Substitutions in a minibinder against 4-hydroxybenzoyl-CoA thioesterase

The target is 4-hydroxybenzoyl-CoA thioesterase from Alphaproteobacteria.

Target sequence: MANLVYRRQFTVEWGHCDPAGIVFNSRFFEFFDWSAWRLFETALNVRPSELASVFGIVGIPLVDAKARFLKPAKFNDVADIASEVSEFRRSSFEVAHRISIGGELAVEGSETRVWAGRDPDDPAKMKGVPIPAAVIARFRAAA

Starting binder: GDDDYDVDFDFKPEYKKIGNKTIIIFYIFIVYTNKKDGSSFRQEIYIIFTYEDGKWVEEIYMKNYEGFDDDDFDQFFDFDFLR

Predicted complex (target, then binder):
């Protein structure tokens, strides 16, 4: 069973770049976040603002992120991003991202998020809760 | 906004040689304290430059602490060789 993959092409803009026209590498985490939410929208058929209420959770906070930068991105580069949920655990999941420029892998990264409910012992806190099987199934490619 | 938080940070550069690799690590430790209620959260950022076989590869790791139980994070990334 293949994973659902969200794919998008975008052009590198001046606002992403240093004065030499090279993308600040930390900016790629913004691209990851944008792409991840589009993936979630596609898989779950919900707007980002509705996700928590629809599934009866508080949210899906980001707890870890990482990236490896193999090729610099420059102003006016056309980048292709592909994003998928690469792993589900009991209450956490990993979103994997690959960004290619000119057909070459330029950046690869991942984000770990928690399917978080309200802590019943402390309403000011969040607690990871089991990810429903029906939710997990939606991140598989459609049959 | 940003003005609602006191920000304290620590920055530590480090240089390592492991076999034929040269590794430069920047550790950035940030504590955000909410001025309204005194609560805080922390962020760890590691920027790692590895030189091997004539090439530099940059990696960035970000860890946001939200007060989750360790049982919720079965197998998160391991930084043992970086520490």
């Amino acid at each position: 069973m293949a994973n659902l993959v969200y794919r998008r092409q975008f052009t590198v803009e001046w606002g992403h770049c240093d004065p030499a026209g090279i993308v600040f590498n930390s900016r790629f985490f913004e691209f990851f976040d944008w792409s991840a939410w589009r993936l979630f929208e596609t898989a779950l058929n919900v707007r980002p603002s509705e996700l928590a209420s629809v599934f009866g959770i508080v949210g899906i906070p980001l707890v870890d992120a990482k990236a490896r930068f193999l090729k610099p991105a420059k102003f006016n580069d056309v980048a292709d991003i592909a994003s998928e949920v690469s792993e589900f655990r009991r209450s956490s999941f990993e979103v994997a991202h690959r960004i290619s420029i000119g057909g070459e892998l330029a950046v690869e990264g991942s984000e770990t998020r928690v399917w978080a409910g309200r802590d019943p012992d402390d309403p000011a806190k969040m607690k990871g809760v089991p990810i429903p099987a029906a939710v997990i199934a939606r991140f598989r490619a459609a049959a | 906004g940003d003005d609602d938080y006191d920000v304290d940070f620590d920055f530590k550069p480090e240089y390592k040689k492991i076999g034929n690799k040269t590794i430069i690590i920047f550790y950035i430790f940030i504590v955000y304290t909410n001025k309204k209620d005194g609560s805080s959260f922390r962020q760890e950022i590691y920027i790692i430059f590895t030189y091997e076989d004539g090439k530099w590869v940059e990696e960035i790791y970000m860890k946001n602490y939200e007060g989750f139980d360790d049982d919720d994070f079965d197998q998160f990334f391991d930084f043992d060789f970086l520490r």

All structures and binding effects described here come from computation rather than measurement.

1. Q: Binder I60 rests against target N25, F29 and F69 and pairs backbones with A67, while binder D72 forms a salt bridge with target R90 and a hydrogen bond with S91. What does I60->D/D72->N do?

A: The predicted effect is strongly negative, and the starting design remains the running best. No reliable pose emerges. Putting a charge beside two aromatic rings is probably costly, though losing the salt bridge may also matter.

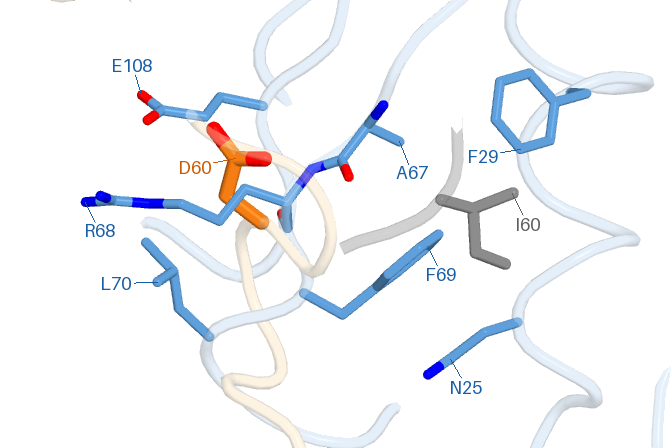
I60->D, laid onto the earlier pose, with the old side chain gray, the new one orange, and target residues including N25, F29 and F69 blue. These views use one predicted model apiece and draw its polar contacts as dashes; the description keeps to bonds found in a majority of the models.

2. Q: Binder Y61 lies against target K66, and binder F76 against target S92 and T112. How does Y61->K/F76->Q fare?

A: Its predicted effect is negative, and the binder's placement is uncertain. The new lysine may repel target K66, and glutamine may cover the surface less well than a ring.

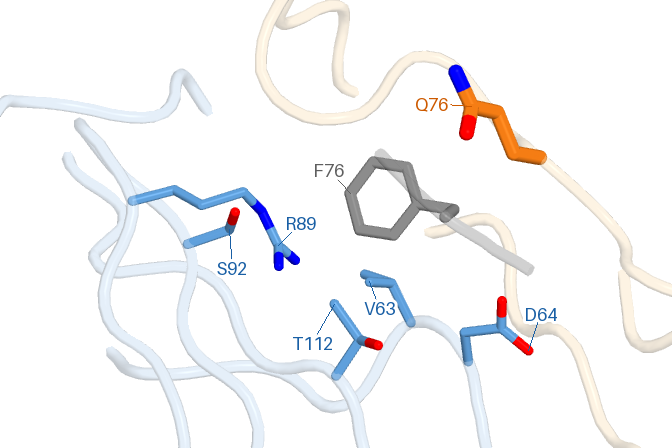
F76->Q beside target R89, S92 and T112.

3. Q: Binder E58 hydrogen-bonds to target N25 and pairs backbones with F69. Binder E59, K63 and F73 touch target R68, D64 and V63, respectively. What follows from E58->H/E59->D/K63->H/F73->M?

A: The predicted effect is negative. There is no dependable model of the complex to explain it, although weaker charge pairing with target R68 and D64 is one possibility.

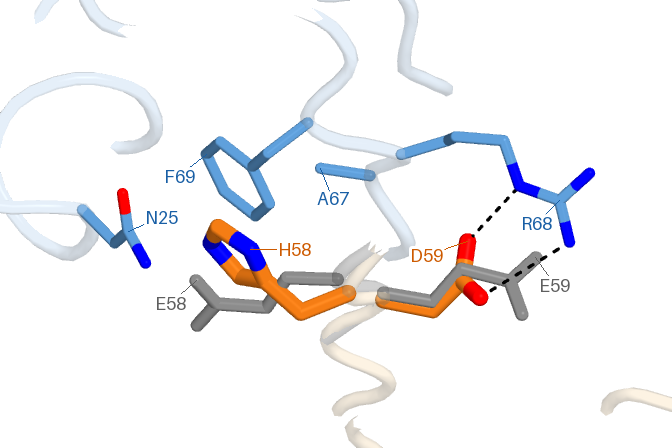
E58->H/E59->D with target N25, R68 and F69.

4. Q: Binder M62 touches target F29 and pairs backbones with A65, and binder N64 pairs with target V63. Binder loop residues G67 and D78 have no lasting contacts. What about M62->Q/N64->F/G67->N/D78->S?

A: The predicted effect is positive, making this variant the running best. Binder Q62 keeps its backbone pairing but leaves target F29, while binder F64 keeps its pairing and covers target L62 and V63. Binder N67 meets target K125 and pairs backbones with M126, and binder S78 hydrogen-bonds to target R89. Added nonpolar burial and better anchored loops could both help, but no substitution is isolated.

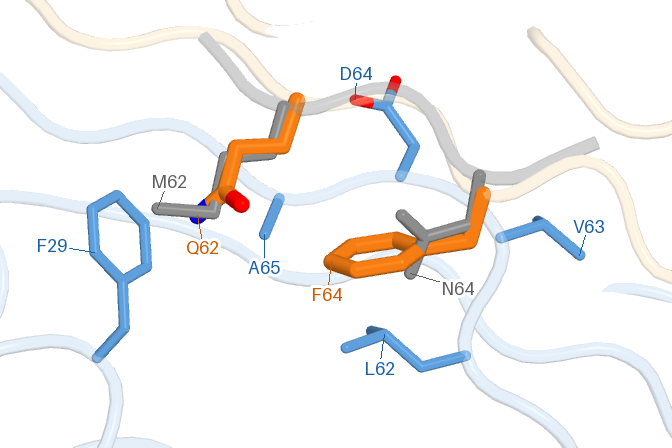
M62->Q/N64->F near target F29, L62, V63 and A65.

5. Q: Binder E58 bonds to target N25 and F69, and binder F68 nestles among target P61, V63, V114, A116, M126 and K127. Binder D69 pairs backbones with target M126, near the like-charged D119, while binder S78 bonds to target R89. What does E58->Y/F68->E/D69->Y/S78->D bring?

A: It brings a strongly negative predicted effect and no trustworthy pose. A carboxylate in the largely nonpolar pocket around binder F68 is a plausible cause, among several.

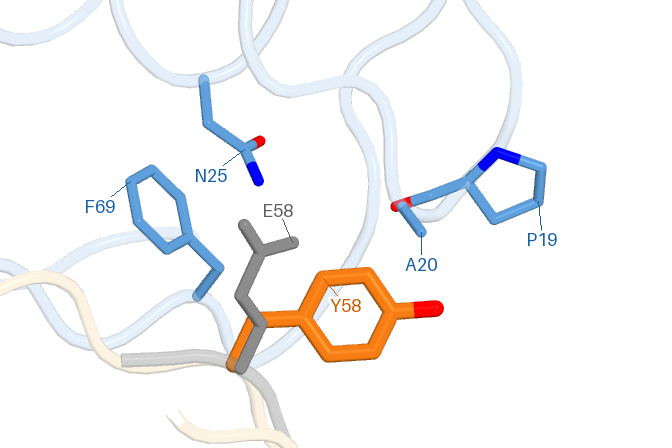
E58->Y with target P19, A20, N25 and F69.

6. Q: On the binder's fourth strand, E58 bonds to target N25 and F69, and binder E59 lies against target R68. How does E58->K/E59->Q compare with the running best?

A: The predicted effect is strongly negative, with the binding arrangement left unresolved. Replacing both acids and adding a positive charge near target R68 may spoil the local attraction, and lysine cannot accept a side-chain hydrogen bond as glutamate can.

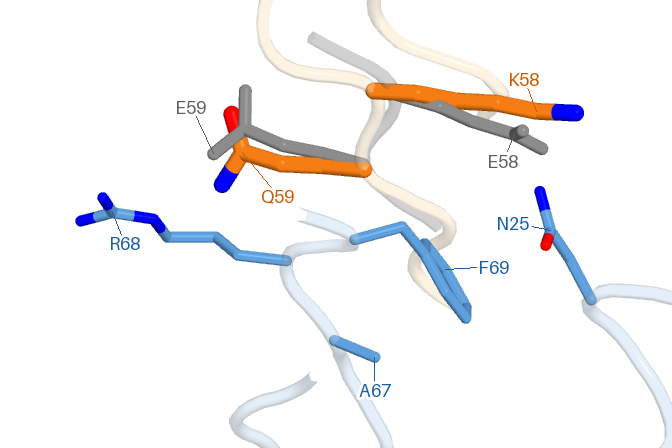
E58->K/E59->Q beside target N25, R68 and F69.

7. Q: In the binder's helix, F73 only grazes target V63, and binder Q75 makes no persistent contact. What happens with F73->L/Q75->E?

A: The predicted effect is positive, and both substitutions join the running best. Binder L73 still only grazes target V63 and binder E75 remains free, so their own contacts do not explain the gain. It may be indirect: binder S78 now hydrogen-bonds to target D64 and binder I60 touches target N25, although binder F77 leaves target D64.

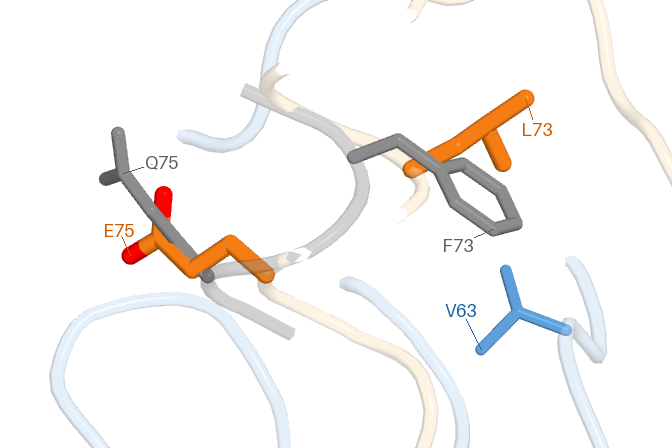
F73->L/Q75->E with target V63.

8. Q: Binder F68 sits among target P61, V114, A116, M126 and K127, and binder F76 also leans on target V114. What is the result of F68->Q/F76->M?

A: A strongly negative effect is predicted. Neither new side chain holds a contact, and binder E66, F77 and S78 lose interactions too. The two rings probably seat this loop and helix in a way that flexible side chains do not.

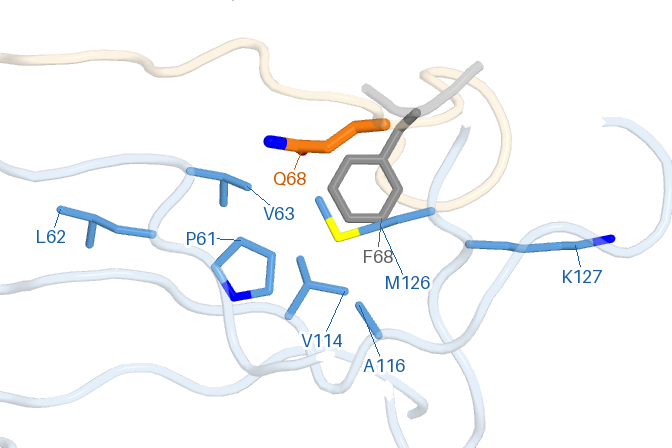
F68->Q amid target P61, V114, A116 and M126.

9. Q: Binder I60 contacts target N25, F29 and F69, while binder F68 occupies the pocket by target V114. Both become smaller in I60->V/F68->T. What follows?

A: The predicted effect is strongly negative, and the binder cannot be placed with confidence. Both sites may be underfilled. Valine is the gentler change, but its share cannot be separated from the loss of the ring.

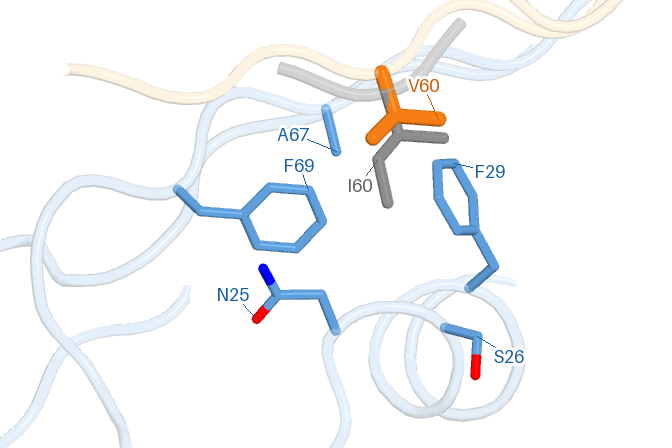
I60->V near target N25, F29 and F69.

10. Q: Binder I60 faces target N25, F29 and F69, and binder F64 covers target L62, V63 and D64. What if both grow, through I60->W/F64->Y?

A: Here the predicted effect is strongly negative. Binder W60 adds contact with target S26, but binder Y64 and S78 both lose their hold on target D64. Backbone pairing survives, so the extra bulk may disturb the finer side-chain fit. Touching more of the target need not help.

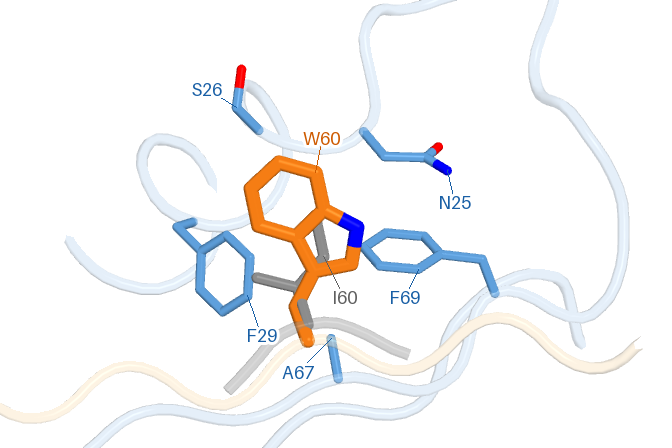
I60->W with target N25, S26, F29 and F69.

11. Q: Binder F64 lies across target L62, V63 and D64, and binder S78 hydrogen-bonds to that same aspartate. How does F64->W/S78->Q turn out?

A: The variant has a strongly negative predicted effect. Binder W64 additionally reaches target A65, but binder Q78 finds no stable partner, the pose shifts, and binder N67 loses its backbone bond to target M126. Either larger side chain could be pushing the binder out of position.

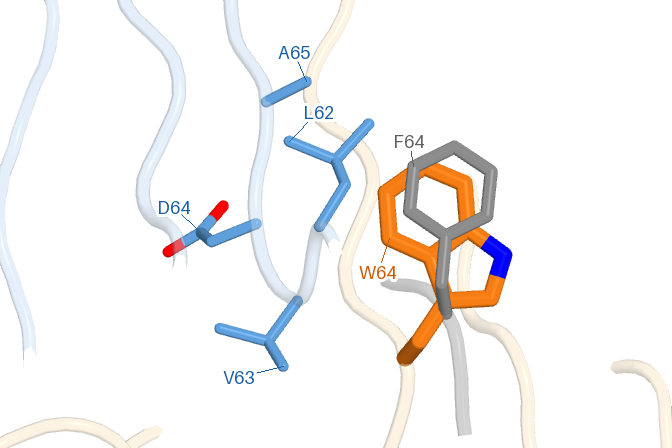
F64->W beside target L62, V63, D64 and A65.

12. Q: Binder I60 sits against target N25, F29 and F69, whereas binder L73 just brushes target V63. What does I60->Y/L73->M do?

A: Its predicted effect is strongly negative, and no convincing pose is found. Since binder position 73 has so little contact, a poorly fitting tyrosine at 60 seems the likelier cause.

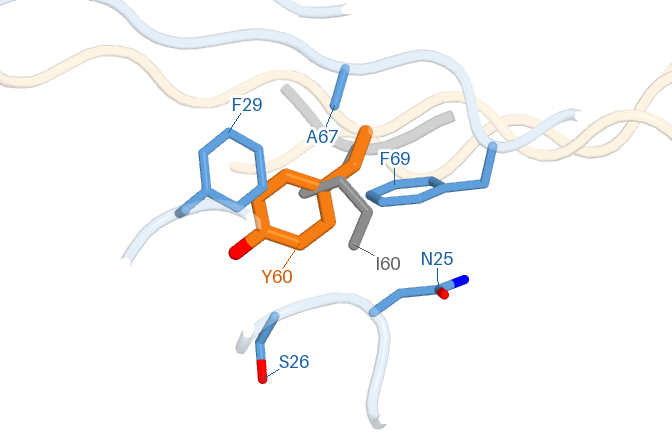
I60->Y near target N25, F29 and F69.

13. Q: Binder I60 touches target N25, F29 and F69, and binder D72 now forms a salt bridge with target K127. What comes of I60->A/D72->S?

A: The predicted effect is strongly negative. Binder A60 retains its backbone pairing and both aromatic neighbours but leaves target N25, and binder S72 only skims target K127 and G128. Reduced burial and the missing salt bridge may both contribute.

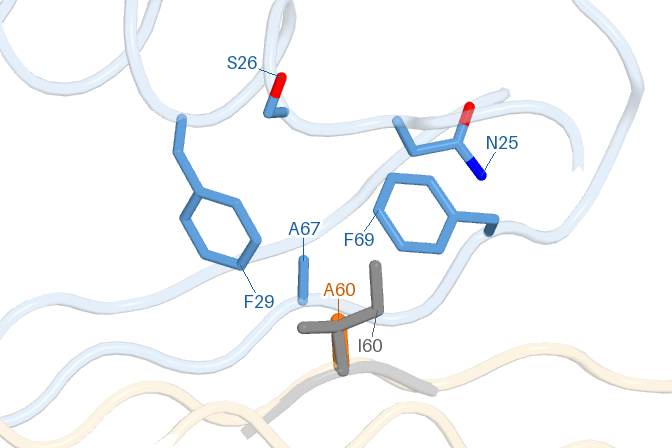
I60->A with target N25, F29, A67 and F69.

14. Q: Binder N67 hydrogen-bonds to the backbones of target A124 and M126, and binder F76 rests on target V114. How does N67->Q/F76->L fare?

A: This pair gives a strongly negative predicted effect. Binder Q67 loses both bonds and scarcely meets target M126, while binder L76 leaves target V114 and merely brushes D64. Keeping a residue's chemical class is apparently insufficient when its length and shape change.

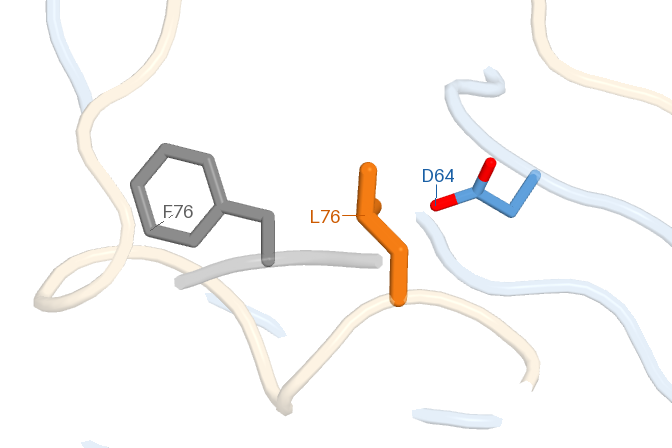
F76->L beside target D64, with the old binder laid onto the new pose.

15. Q: Binder I60 contacts target N25, F29 and F69, while binder Q62 only pairs backbones with target A65. What about I60->M/Q62->R?

A: A strongly negative effect is predicted. Binder M60 keeps target F29 and F69, and binder R62 reaches target F29. However, binder positions 58 and 60 stop packing against target N25, and binder F68 loses target A116. New hydrogen bonds to target S91 apparently do not compensate. Isoleucine's branched shape may matter, or arginine may fit poorly beside it.

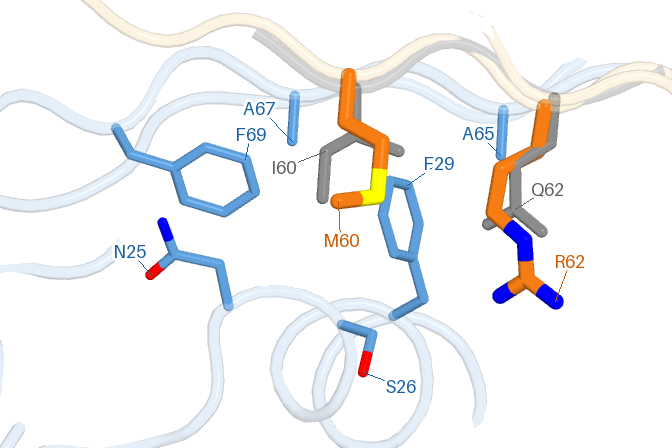
I60->M/Q62->R with target N25, F29, A65 and F69.

16. Q: Binder V57 touches target R68, binder E66 touches target P61 and M126, and binder F76 rests on target V114. What does V57->I/E66->N/F76->Y bring?

A: The predicted effect is positive, and this variant becomes the running best. Binder I57 stays against target R68, and binder N66 hydrogen-bonds to the backbone of target L62. Binder Y76 keeps target V114, bonds to the backbone of target G128, and uses its own backbone to bond to target R89, as does binder E75. Adding polar anchors while retaining the ring probably helps.

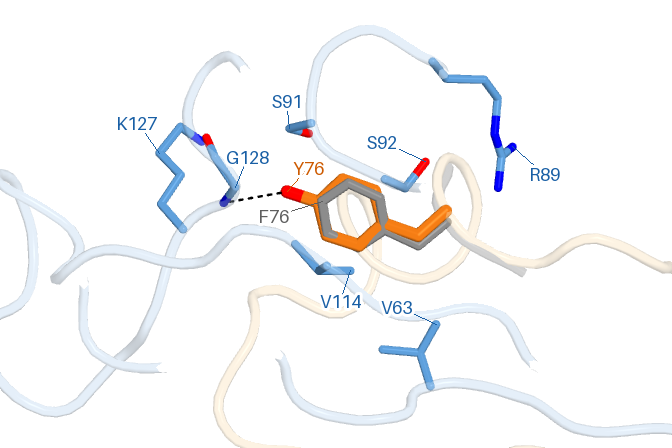
F76->Y among target R89, V114 and G128.

17. Q: Binder Y5 has no regular target contact, binder K63 grazes target V63 and D64, and binder Y76 engages target R89, V114 and G128. What happens with Y5->F/K63->R/Y76->F?

A: The predicted effect is negative, so the running best stands. Contacts at binder positions 5 and 63 are unchanged. Binder F76 keeps target V114 but loses the bonds to G128 and R89, and binder E75 and S78 lose hydrogen bonds too. This points to the tyrosine hydroxyl without isolating it.

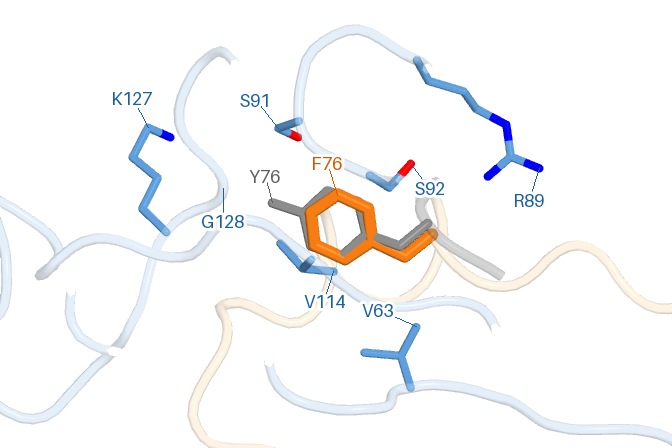
Y76->F among target R89, V114 and G128.

The best design overall is variant 16, which also carries the substitutions of variants 4 and 7. Relative to the start, the combined predicted effect is strongly positive, and the interface is modelled with confidence.

Final binder: GDDDYDVDFDFKPEYKKIGNKTIIIFYIFIVYTNKKDGSSFRQEIYIIFTYEDGKWIEEIYQKFYNNFDDDDLDEYFSFDFLR

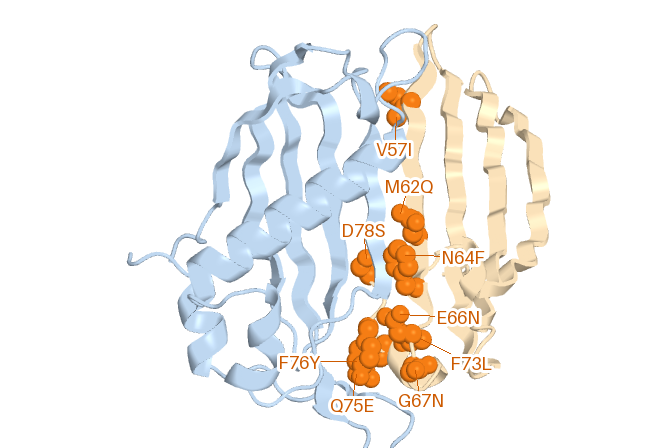
The whole final complex, with the target pale blue, the binder pale orange, and side chains that differ from the start as orange spheres.

The predictions favor a binder strand whose positions 58, 60, 62 and 64 pair backbones with target F69, A67, A65 and V63. Along it, they favor glutamates at 58 and 59 near target N25 and R68, isoleucine at 60 against target F29 and F69, and phenylalanine at 64 over target L62 and V63.

Beyond the strand, they favor binder F68 in the pocket lined by target P61, V114, A116 and M126, and an aromatic ring at binder 76, preferably a tyrosine that can reach target G128. Short polar residues at binder 66, 67 and 78 supply hydrogen bonds, and an acid at binder 72 pairs with target K127.

The predictions discourage replacing binder I60 with something smaller, bulkier, more flexible or charged, removing the rings at 68 and 76, enlarging the ring at 64, and replacing the acids at 58, 59 and 72. Because every variant combines substitutions, each of these preferences is an inference from the overall pattern.